How does a small protein hold on to a surface that is partly greasy and partly charged? This site on bacterial shikimate kinase sets leucine, valine and alanine among arginines, lysines and glutamines, and any polar group that a binder covers must trade away its contact with water.

The target sequence: MSRGAIQNIALTGFMAVGKSAVGRALARKLRRRFVDLDRLIEKAEGMRVRDIFSQKGESYFRQLEKKALAAVLQQEGQVIATGGGVVMDEQNLKMLREKSLLVCLTASPDVLVKRAGNGAKRPLLKGLDRKGRVEELLKQREKNYAQAHAIIDTSQLTVEQIVEKIIHLLNVEK

The starting design, a 66-residue minibinder: SPPMTKEQILAEMKQVKAIFDEIVAKFKAAGEDMSEEEEKEDDKLFEYYNILMFRLKVLEKELAAQ

Predicted structure:
Amino acid sequence: MSRGAIQNIALTGFMAVGKSAVGRALARKLRRRFVDLDRLIEKAEGMRVRDIFSQKGESYFRQLEKKALAAVLQQEGQVIATGGGVVMDEQNLKMLREKSLLVCLTASPDVLVKRAGNGAKRPLLKGLDRKGRVEELLKQREKNYAQAHAIIDTSQLTVEQIVEKIIHLLNVEK
Amino acid sequence: SPPMTKEQILAEMKQVKAIFDEIVAKFKAAGEDMSEEEEKEDDKLFEYYNILMFRLKVLEKELAAQ
């Protein structure tokens, strides 16, 4: 990291893990600006992510996601909450690792299903066996999540505790 | 309303960035924290700036593909 540069902090991890809540709290504590990538896409498109998936498809959403990520990463010193599938694109993963401290937030499948609620707002969790679907997606994403600079299991942590753990990571990384 | 042109996006980004720079300079010089209302306004402006940047990147990609 070059002298004088303020590295971005990017949060990844499965849906419903609390990336936006943690990211917003972290940004306020560090006095940094916050961006939620999914919300940015939604506001720019005038459509909810679930409607982009149903009307235009996942591939279309992933193209928007790549462009939004590239745009956001032109700036430094931010806290960025990303979608849970963003790191499955190898170019996205590389950019995130190069331009940010990439932190993966995880939780057990049972916790994730409970936090996701009915699942109506989460296009990748449609179907009768939501826990099985969560486990399948986590397995698919496991190798890419493991490439984050740090992984924090949030299953039994409050937002404040997660924020403090991330701040400790920044002090170790300097 | 009609979509913004590239020139309109760039002009708007310049205006929003000038506001950001003024806010940063104000709080740096004073050594003060933002009030809750000032933080909310800053958050909205930052979100808007990122929307403009995203739209610009989409538009530039489309033009390059012609």
């Amino acid at each position: 990291m070059s002298r004088g540069a303020i590295q971005n902090i990017a949060l990844t991890g499965f849906m419903a893990v609390g990336k936006s809540a943690v990211g917003r709290a972290l940004a306020r504590k560090l006095r940094r600006r916050f961006v939620d990538l999914d919300r940015l896409i939604e506001k720019a498109e005038g459509m909810r992510v679930r409607d982009i998936f149903s009307q235009k498809g996942e591939s279309y959403f992933r193209q928007l996601e790549k462009k939004a990520l590239a745009a956001v990463l032109q700036q430094e010193g931010q806290v960025i909450a990303t979608g849970g599938g963003v790191v499955m694109d190898e170019q996205n993963l590389k950019m995130l690792r190069e331009k940010s401290l990439l932190v993966c937030l995880t939780a057990s499948p049972d916790v994730l299903v409970k936090r996701a609620g009915n699942g109506a707002k989460r296009p990748l969790l449609k179907g009768l066996d939501r826990k099985g679907r969560v486990e399948e997606l986590l397995k698919q994403r496991e190798k890419n999540y493991a490439q984050a600079h740090a992984i924090i299991d949030t299953s039994q942590l409050t937002v404040e505790q997660i924020v403090e753990k991330i701040i400790h990571l920044l002090n170790v990384e300097k | 309303s009609p979509p913004m042109t590239k020139e309109q996006i760039l002009a708007e980004m310049k205006q929003v960035k000038a506001i950001f720079d003024e806010i940063v300079a104000k709080f740096k010089a004073a050594g003060e924290d933002m009030s809750e209302e000032e933080e909310k306004e800053d958050d909205k402006l930052f979100e808007y700036y990122n929307i403009l940047m995203f739209r610009l990147k989409v538009l530039e990609k489309e033009l390059a593909a012609q």

Every structure and binding effect here is computed rather than measured. The binder lays its second helix along the site, with further contacts from its first helix and a loop. Edited residues are always the binder's, and the residues they touch are the target's. The starting design is our first running best.

## Trial 1: Phe46Thr and Tyr49Ser

On the second helix, Phe46 rests against the target's Arg33, Val35 and Gln78, and Tyr49 against Gln75. Would you keep the Phe46Thr, Tyr49Ser variant or drop it?

Prediction: Drop it; computed binding suffers badly. No reliable bound arrangement emerges. Small polar side chains probably cannot cover what the rings cover, though we cannot say which loss matters more.

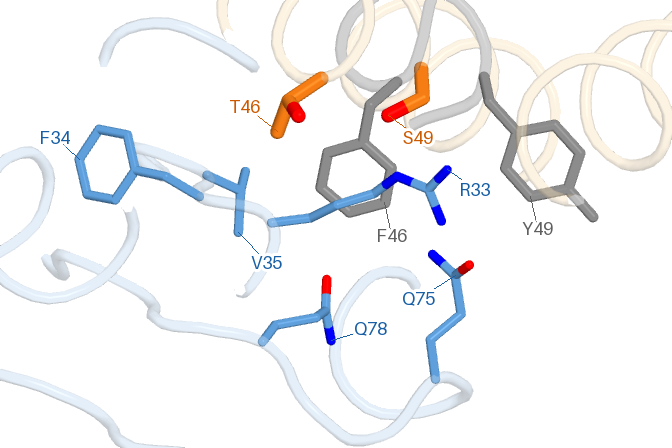
Phe46Thr and Tyr49Ser laid onto the earlier pose, with old side chains gray, new ones orange, and target residues including Arg33, Val35 and Gln75 blue. Here and below, any dashes link polar atoms that lie close in one sampled model; the text counts only contacts that most of the models share.

## Trial 2: Asp43Ile

Asp43, on the same helix, has no steady partner on the target. After Asp43Ile, does the binder attach better than before?

Prediction: No, it is expected to attach about as before. Isoleucine finds no lasting contact either, which probably explains the indifference. Asp43 stays.

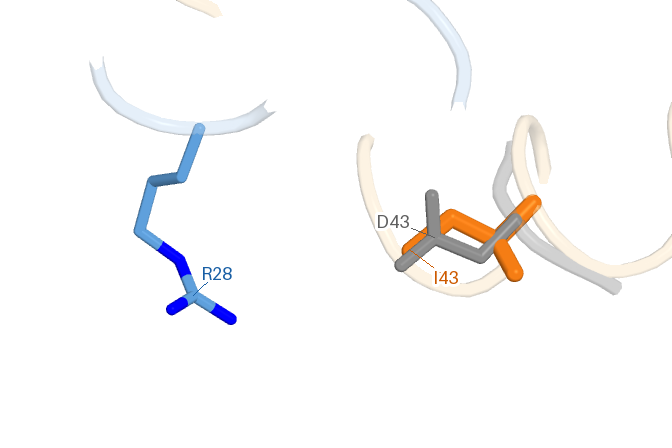
Asp43Ile, shown with the target's Arg28.

## Trial 3: Glu39Ala and Ile51Ala

Along the second helix, Glu39 forms a salt bridge with the target's Arg28, while Ile51 nestles against Leu40, Lys43 and Ala44. Do Glu39Ala and Ile51Ala strengthen or weaken binding?

Prediction: They are predicted to weaken it greatly, and are dropped. The binder's placement becomes uncertain. Alanine offers neither charge nor much bulk, so either edit could be responsible.

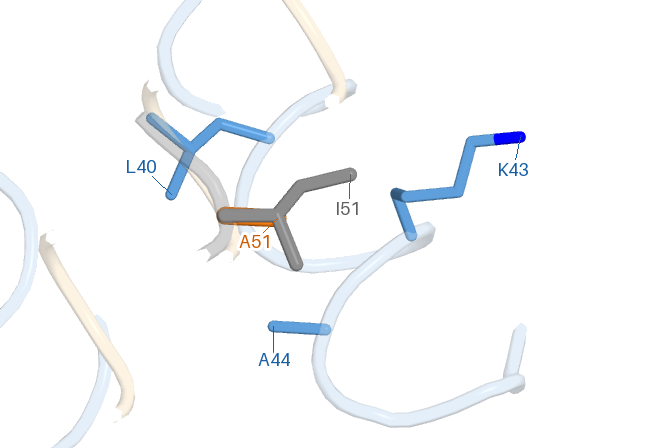
Ile51Ala beside the target's Leu40, Lys43 and Ala44.

## Trial 4: Glu47Val

Glu47, midway along the second helix, lies against the target's Lys43 and pairs with its charge. In which direction does Glu47Val shift affinity?

Prediction: Downward; modelled affinity drops, so Glu47 stays. There is no dependable complex to inspect. Valine may be too short to replace the salt bridge with useful packing, and its branching near the backbone suits helices poorly.

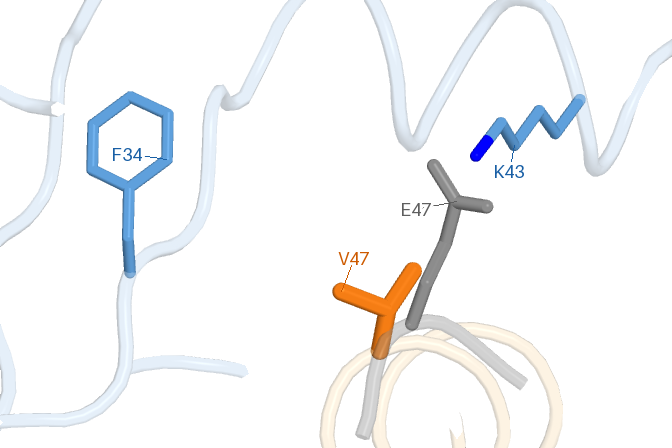
Glu47Val with the target's Phe34 and Lys43.

## Trial 5: Phe46Met and Ile51Gln

Recall that Phe46 covers the target's Arg33, Val35 and Gln78, and Ile51 meets Leu40, Lys43 and Ala44. How does Phe46Met with Ile51Gln compare with the running best?

Prediction: It probably underperforms, and we set it aside. Its contacts cannot be assigned with confidence. Losing a flat ring could hurt, as could bringing a polar amide up to a leucine.

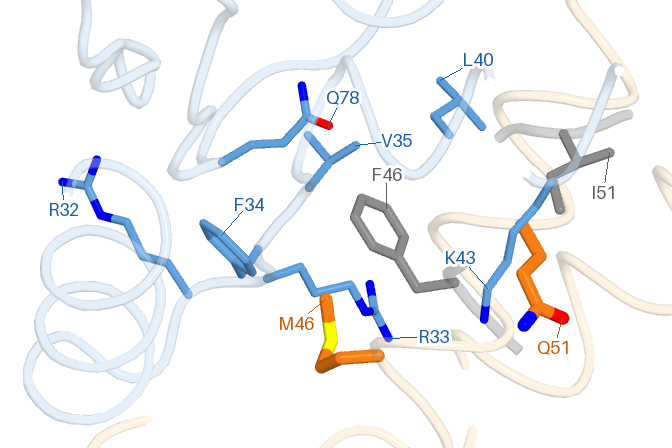
Phe46Met and Ile51Gln overlaid on the earlier pose, near the target's Arg33, Val35, Leu40 and Lys43.

## Trial 6: Ile51Glu and Met53Ala

While Ile51 sits on the patch around the target's Leu40, nearby Met53 reaches Ala71 and Gln75. Would Ile51Glu with Met53Ala tighten or loosen the grip?

Prediction: Loosen it, by a large computed margin, so neither edit is kept. No convincing docked position remains. Burying a carboxylate against nonpolar groups is a plausible cost, although this pair does not isolate it.

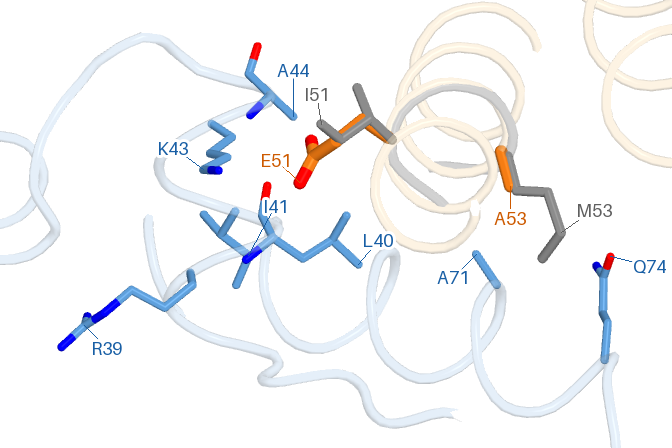
Ile51Glu and Met53Ala overlaid on the earlier pose, with the target's Leu40, Lys43, Ala44 and Ala71.

## Trial 7: Lys57Thr and Lys61Ala

Toward the end of the second helix, Lys57 touches the target's Ala70 and Ala71, and Lys61 lies against its Lys67. Would you keep Lys57Thr with Lys61Ala or drop it?

Prediction: Keep it; predicted binding improves, and this becomes the running best. Thr57 and Ala61 both meet Lys67. Elsewhere, the binder's Met53 gains contact with Gln74, and its Glu47 loses the salt bridge to Lys43. Removing positive charges near a target lysine plausibly eases repulsion, but the credit belongs to the pair.

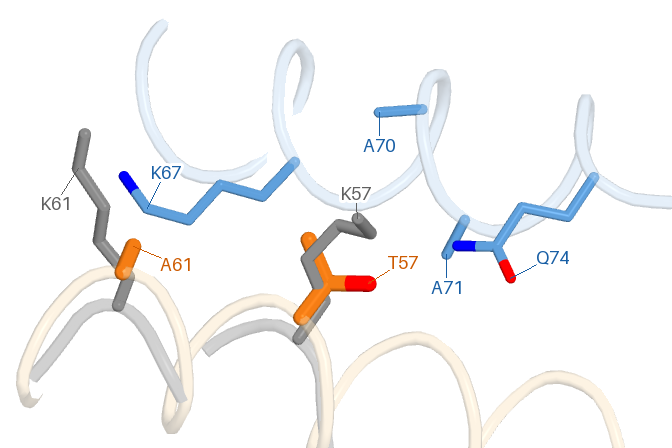
Lys57Thr and Lys61Ala with the target's Lys67, Ala70, Ala71 and Gln74.

## Trial 8: Phe20Met

Over on the first helix, Phe20 leans on the target's Arg33. After Phe20Met, does the binder attach better?

Prediction: Yes, it is modelled to attach better, and the edit joins the running best. Met20 keeps that contact and adds a backbone hydrogen bond with Arg33, while the binder's Phe46 picks up Gln75. A flexible side chain may let the arginine settle more comfortably than a rigid ring does.

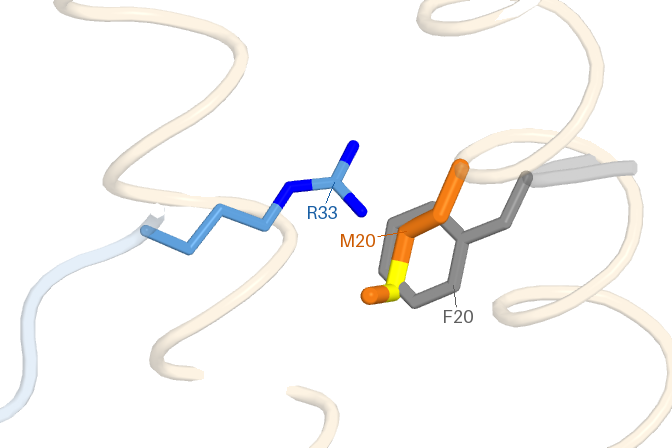
Phe20Met beside the target's Arg33.

## Trial 9: Asn50Arg and Ala61Lys

Asn50, central on the second helix, touches the target's Leu40 and hydrogen bonds to Gln75; Ala61 now only grazes Lys67. Do Asn50Arg and Ala61Lys strengthen or weaken binding?

Prediction: They are predicted to weaken it sharply, and are discarded. The binder finds no trustworthy placement. Arginine may be too long for the asparagine's space, and lysine returns a positive charge to the neighbourhood of the target's Lys67.

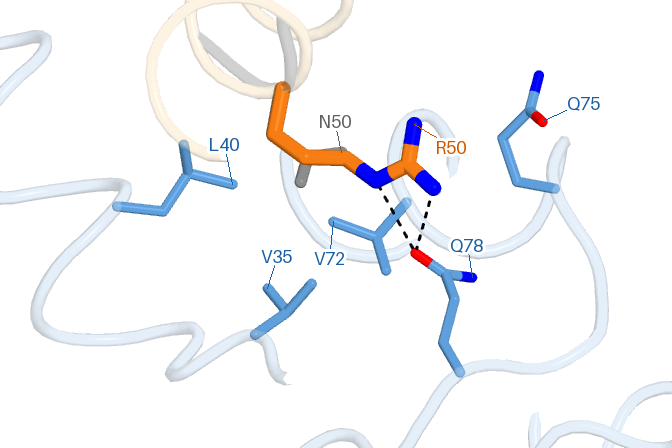
Asn50Arg among the target's Val35, Leu40, Val72 and Gln75.

## Trial 10: Glu39Lys and Phe46Arg

Glu39 pairs with the target's Arg28, and Phe46 now spans Arg33, Phe34, Gln75 and Gln78. Which way do Glu39Lys and Phe46Arg shift affinity?

Prediction: Steeply downward in computed affinity; the running best stands. Lys39 rests on Arg31, and the Arg28 bridge is gone. Arg46 hydrogen bonds to Gln75 but presses its charge close to Arg33. The binder's Glu36 and Glu47 gain salt bridges, while its Met20 loses Arg33 and its Asp33 loses the bridge to Arg31. Adding positive charge beside arginines is the likely trouble.

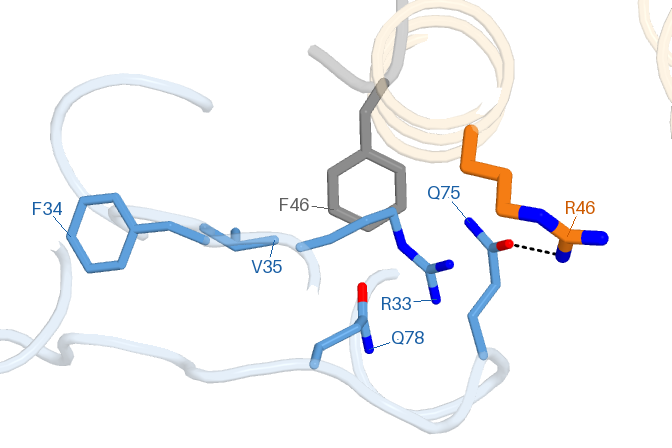
Phe46Arg with the target's Arg33, Phe34, Gln75 and Gln78.

## Trial 11: Met20Tyr and Phe54Glu

Met20 holds the target's Arg33, while Phe54, on the second helix, sits among Ala44, Leu64, Lys67 and Ala68. How does Met20Tyr with Phe54Glu compare with the running best?

Prediction: It probably underperforms by a wide margin, and is dropped. No clear binding mode survives. Glutamate seems ill suited to a largely nonpolar pocket, and tyrosine may also undo what methionine offers.

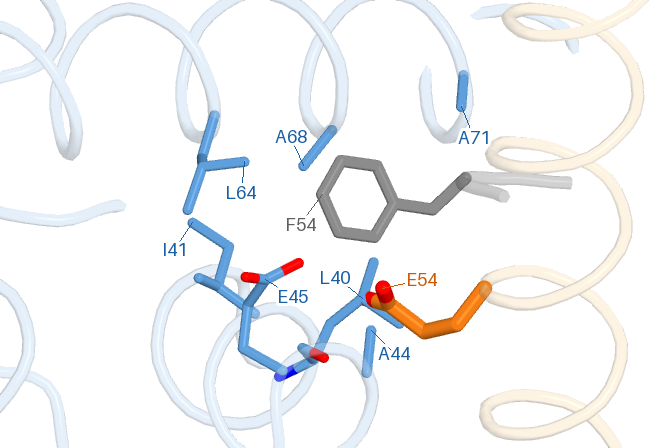
Phe54Glu overlaid on the earlier pose, among the target's Leu40, Ala44, Leu64 and Ala68.

## Trial 12: Val24Ala

Val24, on the first helix, just brushes the target's Arg33. Would Val24Ala tighten or loosen the grip?

Prediction: Neither, likely; the modelled grip is about the same, and Val24 stays. Alanine brushes Arg33 too, though the binder's Phe46 slips off Gln75. This position seems too peripheral for a small trim to matter.

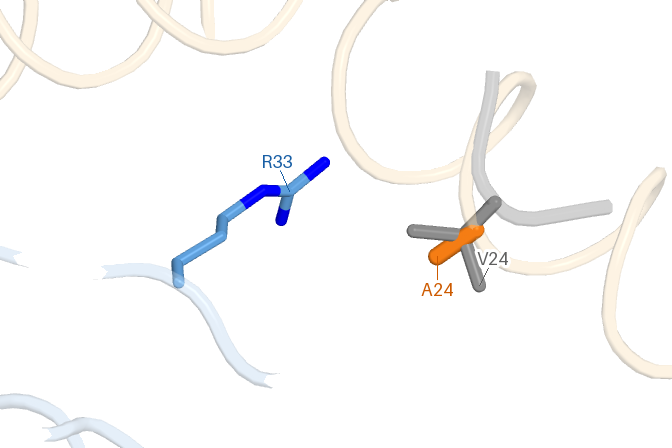
Val24Ala near the target's Arg33.

## Trial 13: Glu47Met and Met53Ala

Glu47 now forms a salt bridge with the target's Arg39 and touches Lys43; Met53 meets Ala71, Gln74 and Gln75. Would you keep Glu47Met with Met53Ala or drop it?

Prediction: Keep it; computed binding improves, giving a new running best. Met47 stretches across Arg39, Leu40 and Lys43, Ala53 scarcely reaches Ala71, and the binder's Phe46 regains Val35. Unlike valine, methionine may be long enough to repay a lost salt bridge with nonpolar contact. Still, neither edit is tested alone.

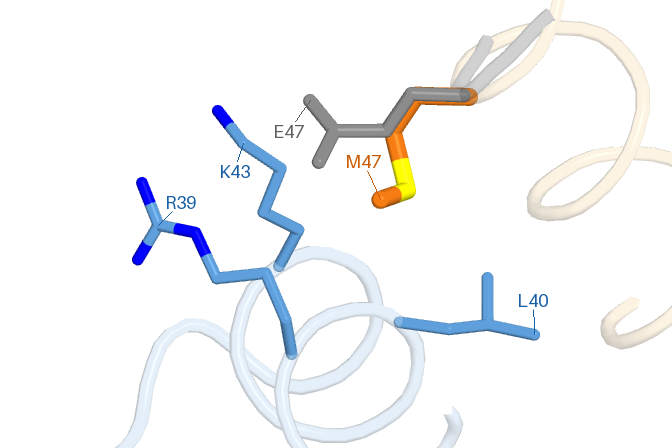
Glu47Met against the target's Arg39, Leu40 and Lys43.

## Trial 14: Met20Asp and Ala53Ile

Met20 has its packing and backbone hydrogen bond with the target's Arg33, and Ala53 skims Ala71. After Met20Asp and Ala53Ile, does the binder attach better?

Prediction: No, it is expected to attach far less well, so both are dropped. Asp20 forms a salt bridge with Arg33 and Ile53 meets Ala71 and Gln75, but the binder's Phe54 loses Leu64 and its Ala61 loses Lys67. The bridge may be a poor substitute for methionine's fit, or isoleucine may prop the helix away.

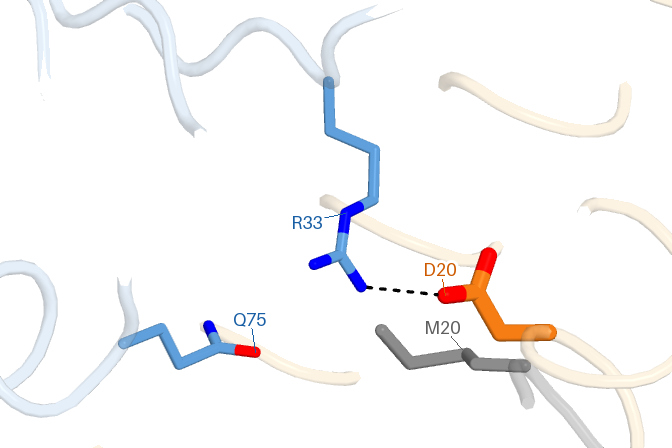
Met20Asp with the target's Arg33 and Gln75.

## Trial 15: Asn50Asp and Arg55Tyr

Asn50 contacts the target's Leu40 and Gln75, and Arg55, farther along the helix, hydrogen bonds to the backbone of Ala44. Do Asn50Asp and Arg55Tyr strengthen or weaken binding?

Prediction: They are predicted to weaken it greatly, and are not kept. Both new residues preserve those contacts, and Tyr55 also leans on Ala44, so the local contacts do not explain the result. Elsewhere the binder loses Met20's hydrogen bond, Phe46's contact with Phe34 and Ala61's with Lys67. Partly burying aspartate's charge is one possible cost.

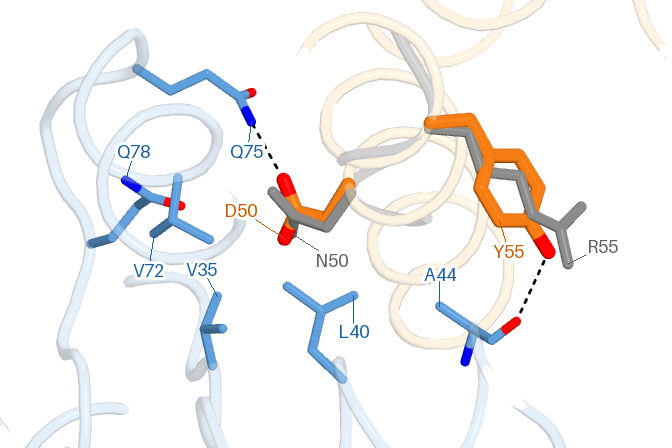
Asn50Asp and Arg55Tyr with the target's Leu40, Ala44 and Gln75.

## Trial 16: Asp33Tyr and Phe46Tyr

Asp33, in the binder's loop, forms a salt bridge with the target's Arg31; Phe46 covers Arg33, Phe34, Val35, Gln75 and Gln78. In which direction do Asp33Tyr and Phe46Tyr shift affinity?

Prediction: Neither; predicted affinity is about unchanged, and the running best stands. Tyr33 lies against Arg31 and hydrogen bonds to it. Tyr46 keeps Arg33 and Phe34 and hydrogen bonds to Gln78. The new interactions may roughly repay the lost ones.

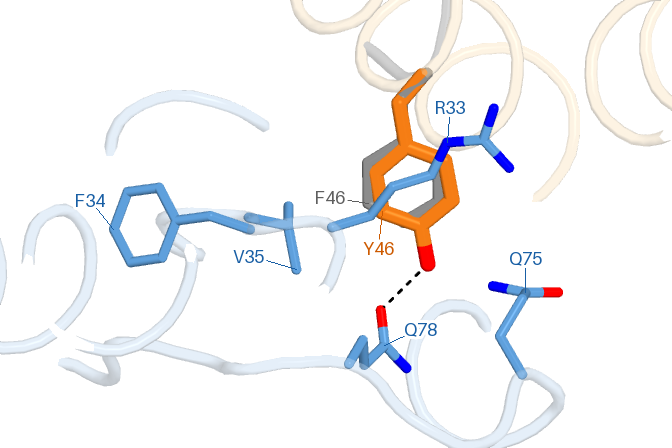
Phe46Tyr with the target's Arg33, Phe34, Val35 and Gln78.

## Trial 17: Met20Asp and Val24Gln

Both Met20 and Val24 face the target's Arg33, the first closely and the second only glancingly. How does Met20Asp with Val24Gln compare with the running best?

Prediction: It probably falls far short, and is set aside. Both new residues touch Arg33, with Asp20 making a salt bridge, and the binder's Gly31 gains a backbone hydrogen bond to Arg31. However, its Phe46 loses Val35 and its Ala61 loses Lys67. Aspartate at position 20 again looks suspect, though it never appears alone.

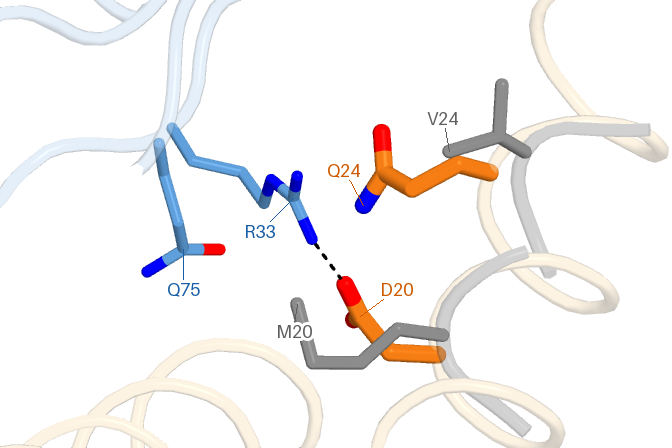
Met20Asp and Val24Gln with the target's Arg33 and Gln75.

## Trial 18: Phe54Trp

Phe54 occupies the pocket lined by the target's Ala44, Leu64, Lys67 and Ala68. Would Phe54Trp tighten or loosen the grip?

Prediction: Loosen it; the computed grip is far weaker, and Phe54 stays. Tryptophan keeps those partners and adds Leu40 and Ile41, while the binder's Ala61 loses Lys67. The larger ring may overfill the pocket and lift the end of the helix. Touching more of a target need not mean fitting it better.

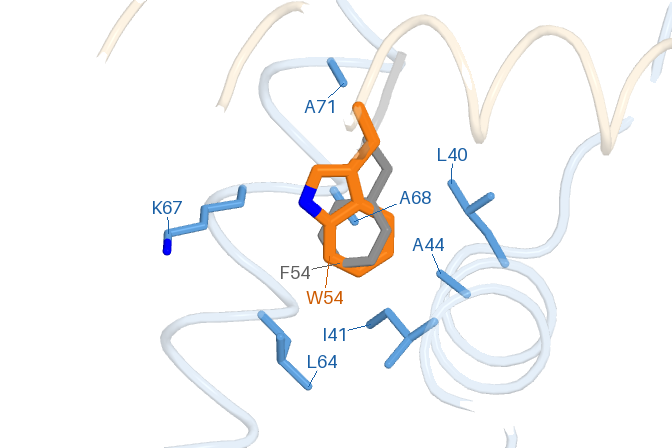
Phe54Trp among the target's Leu40, Ile41, Ala44, Leu64, Lys67 and Ala68.

## What does this target want?

The overall best is the design from trial 13, carrying Phe20Met, Glu47Met, Met53Ala, Lys57Thr and Lys61Ala. It is predicted to bind far better than the start, with a confidently modelled interface.

Its sequence: SPPMTKEQILAEMKQVKAIMDEIVAKFKAAGEDMSEEEEKEDDKLFMYYNILAFRLTVLEAELAAQ

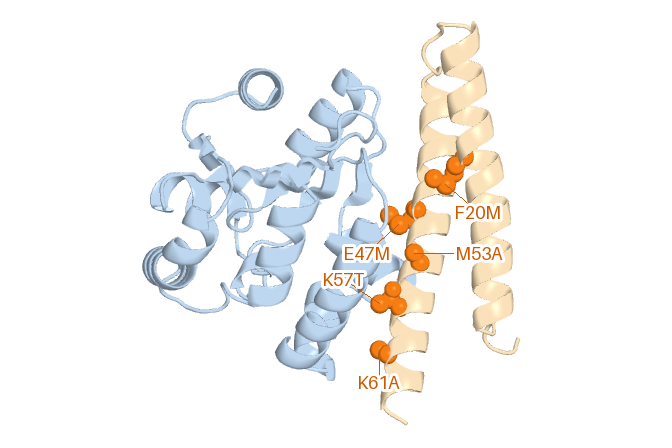
The whole final complex, with the target pale blue, the binder pale orange, and side chains that differ from the start as orange spheres.

The predictions favor a well-fitted, mostly nonpolar stripe along the binder's second helix: an aromatic ring at 46, a long flexible methionine at 47, isoleucine at 51 and phenylalanine at 54. Neutral Asn50 and Arg55 supply hydrogen bonds, Tyr49 covers the target's Gln75, and position 53 can be small. Facing the target's arginines, the favored design has methionine at 20 and acidic side chains at 33, 39 and 42, though tyrosine may serve at 33. Near the target's Lys67, it has small uncharged residues at 57 and 61.

The predictions argue against valine at 47 and tryptophan at 54. With less certainty, because those edits come in pairs, they also disfavor aspartate at 20, losing the ring at 46, small or polar residues at 51, charges at 50 or 54, and positive side chains placed against the target's own.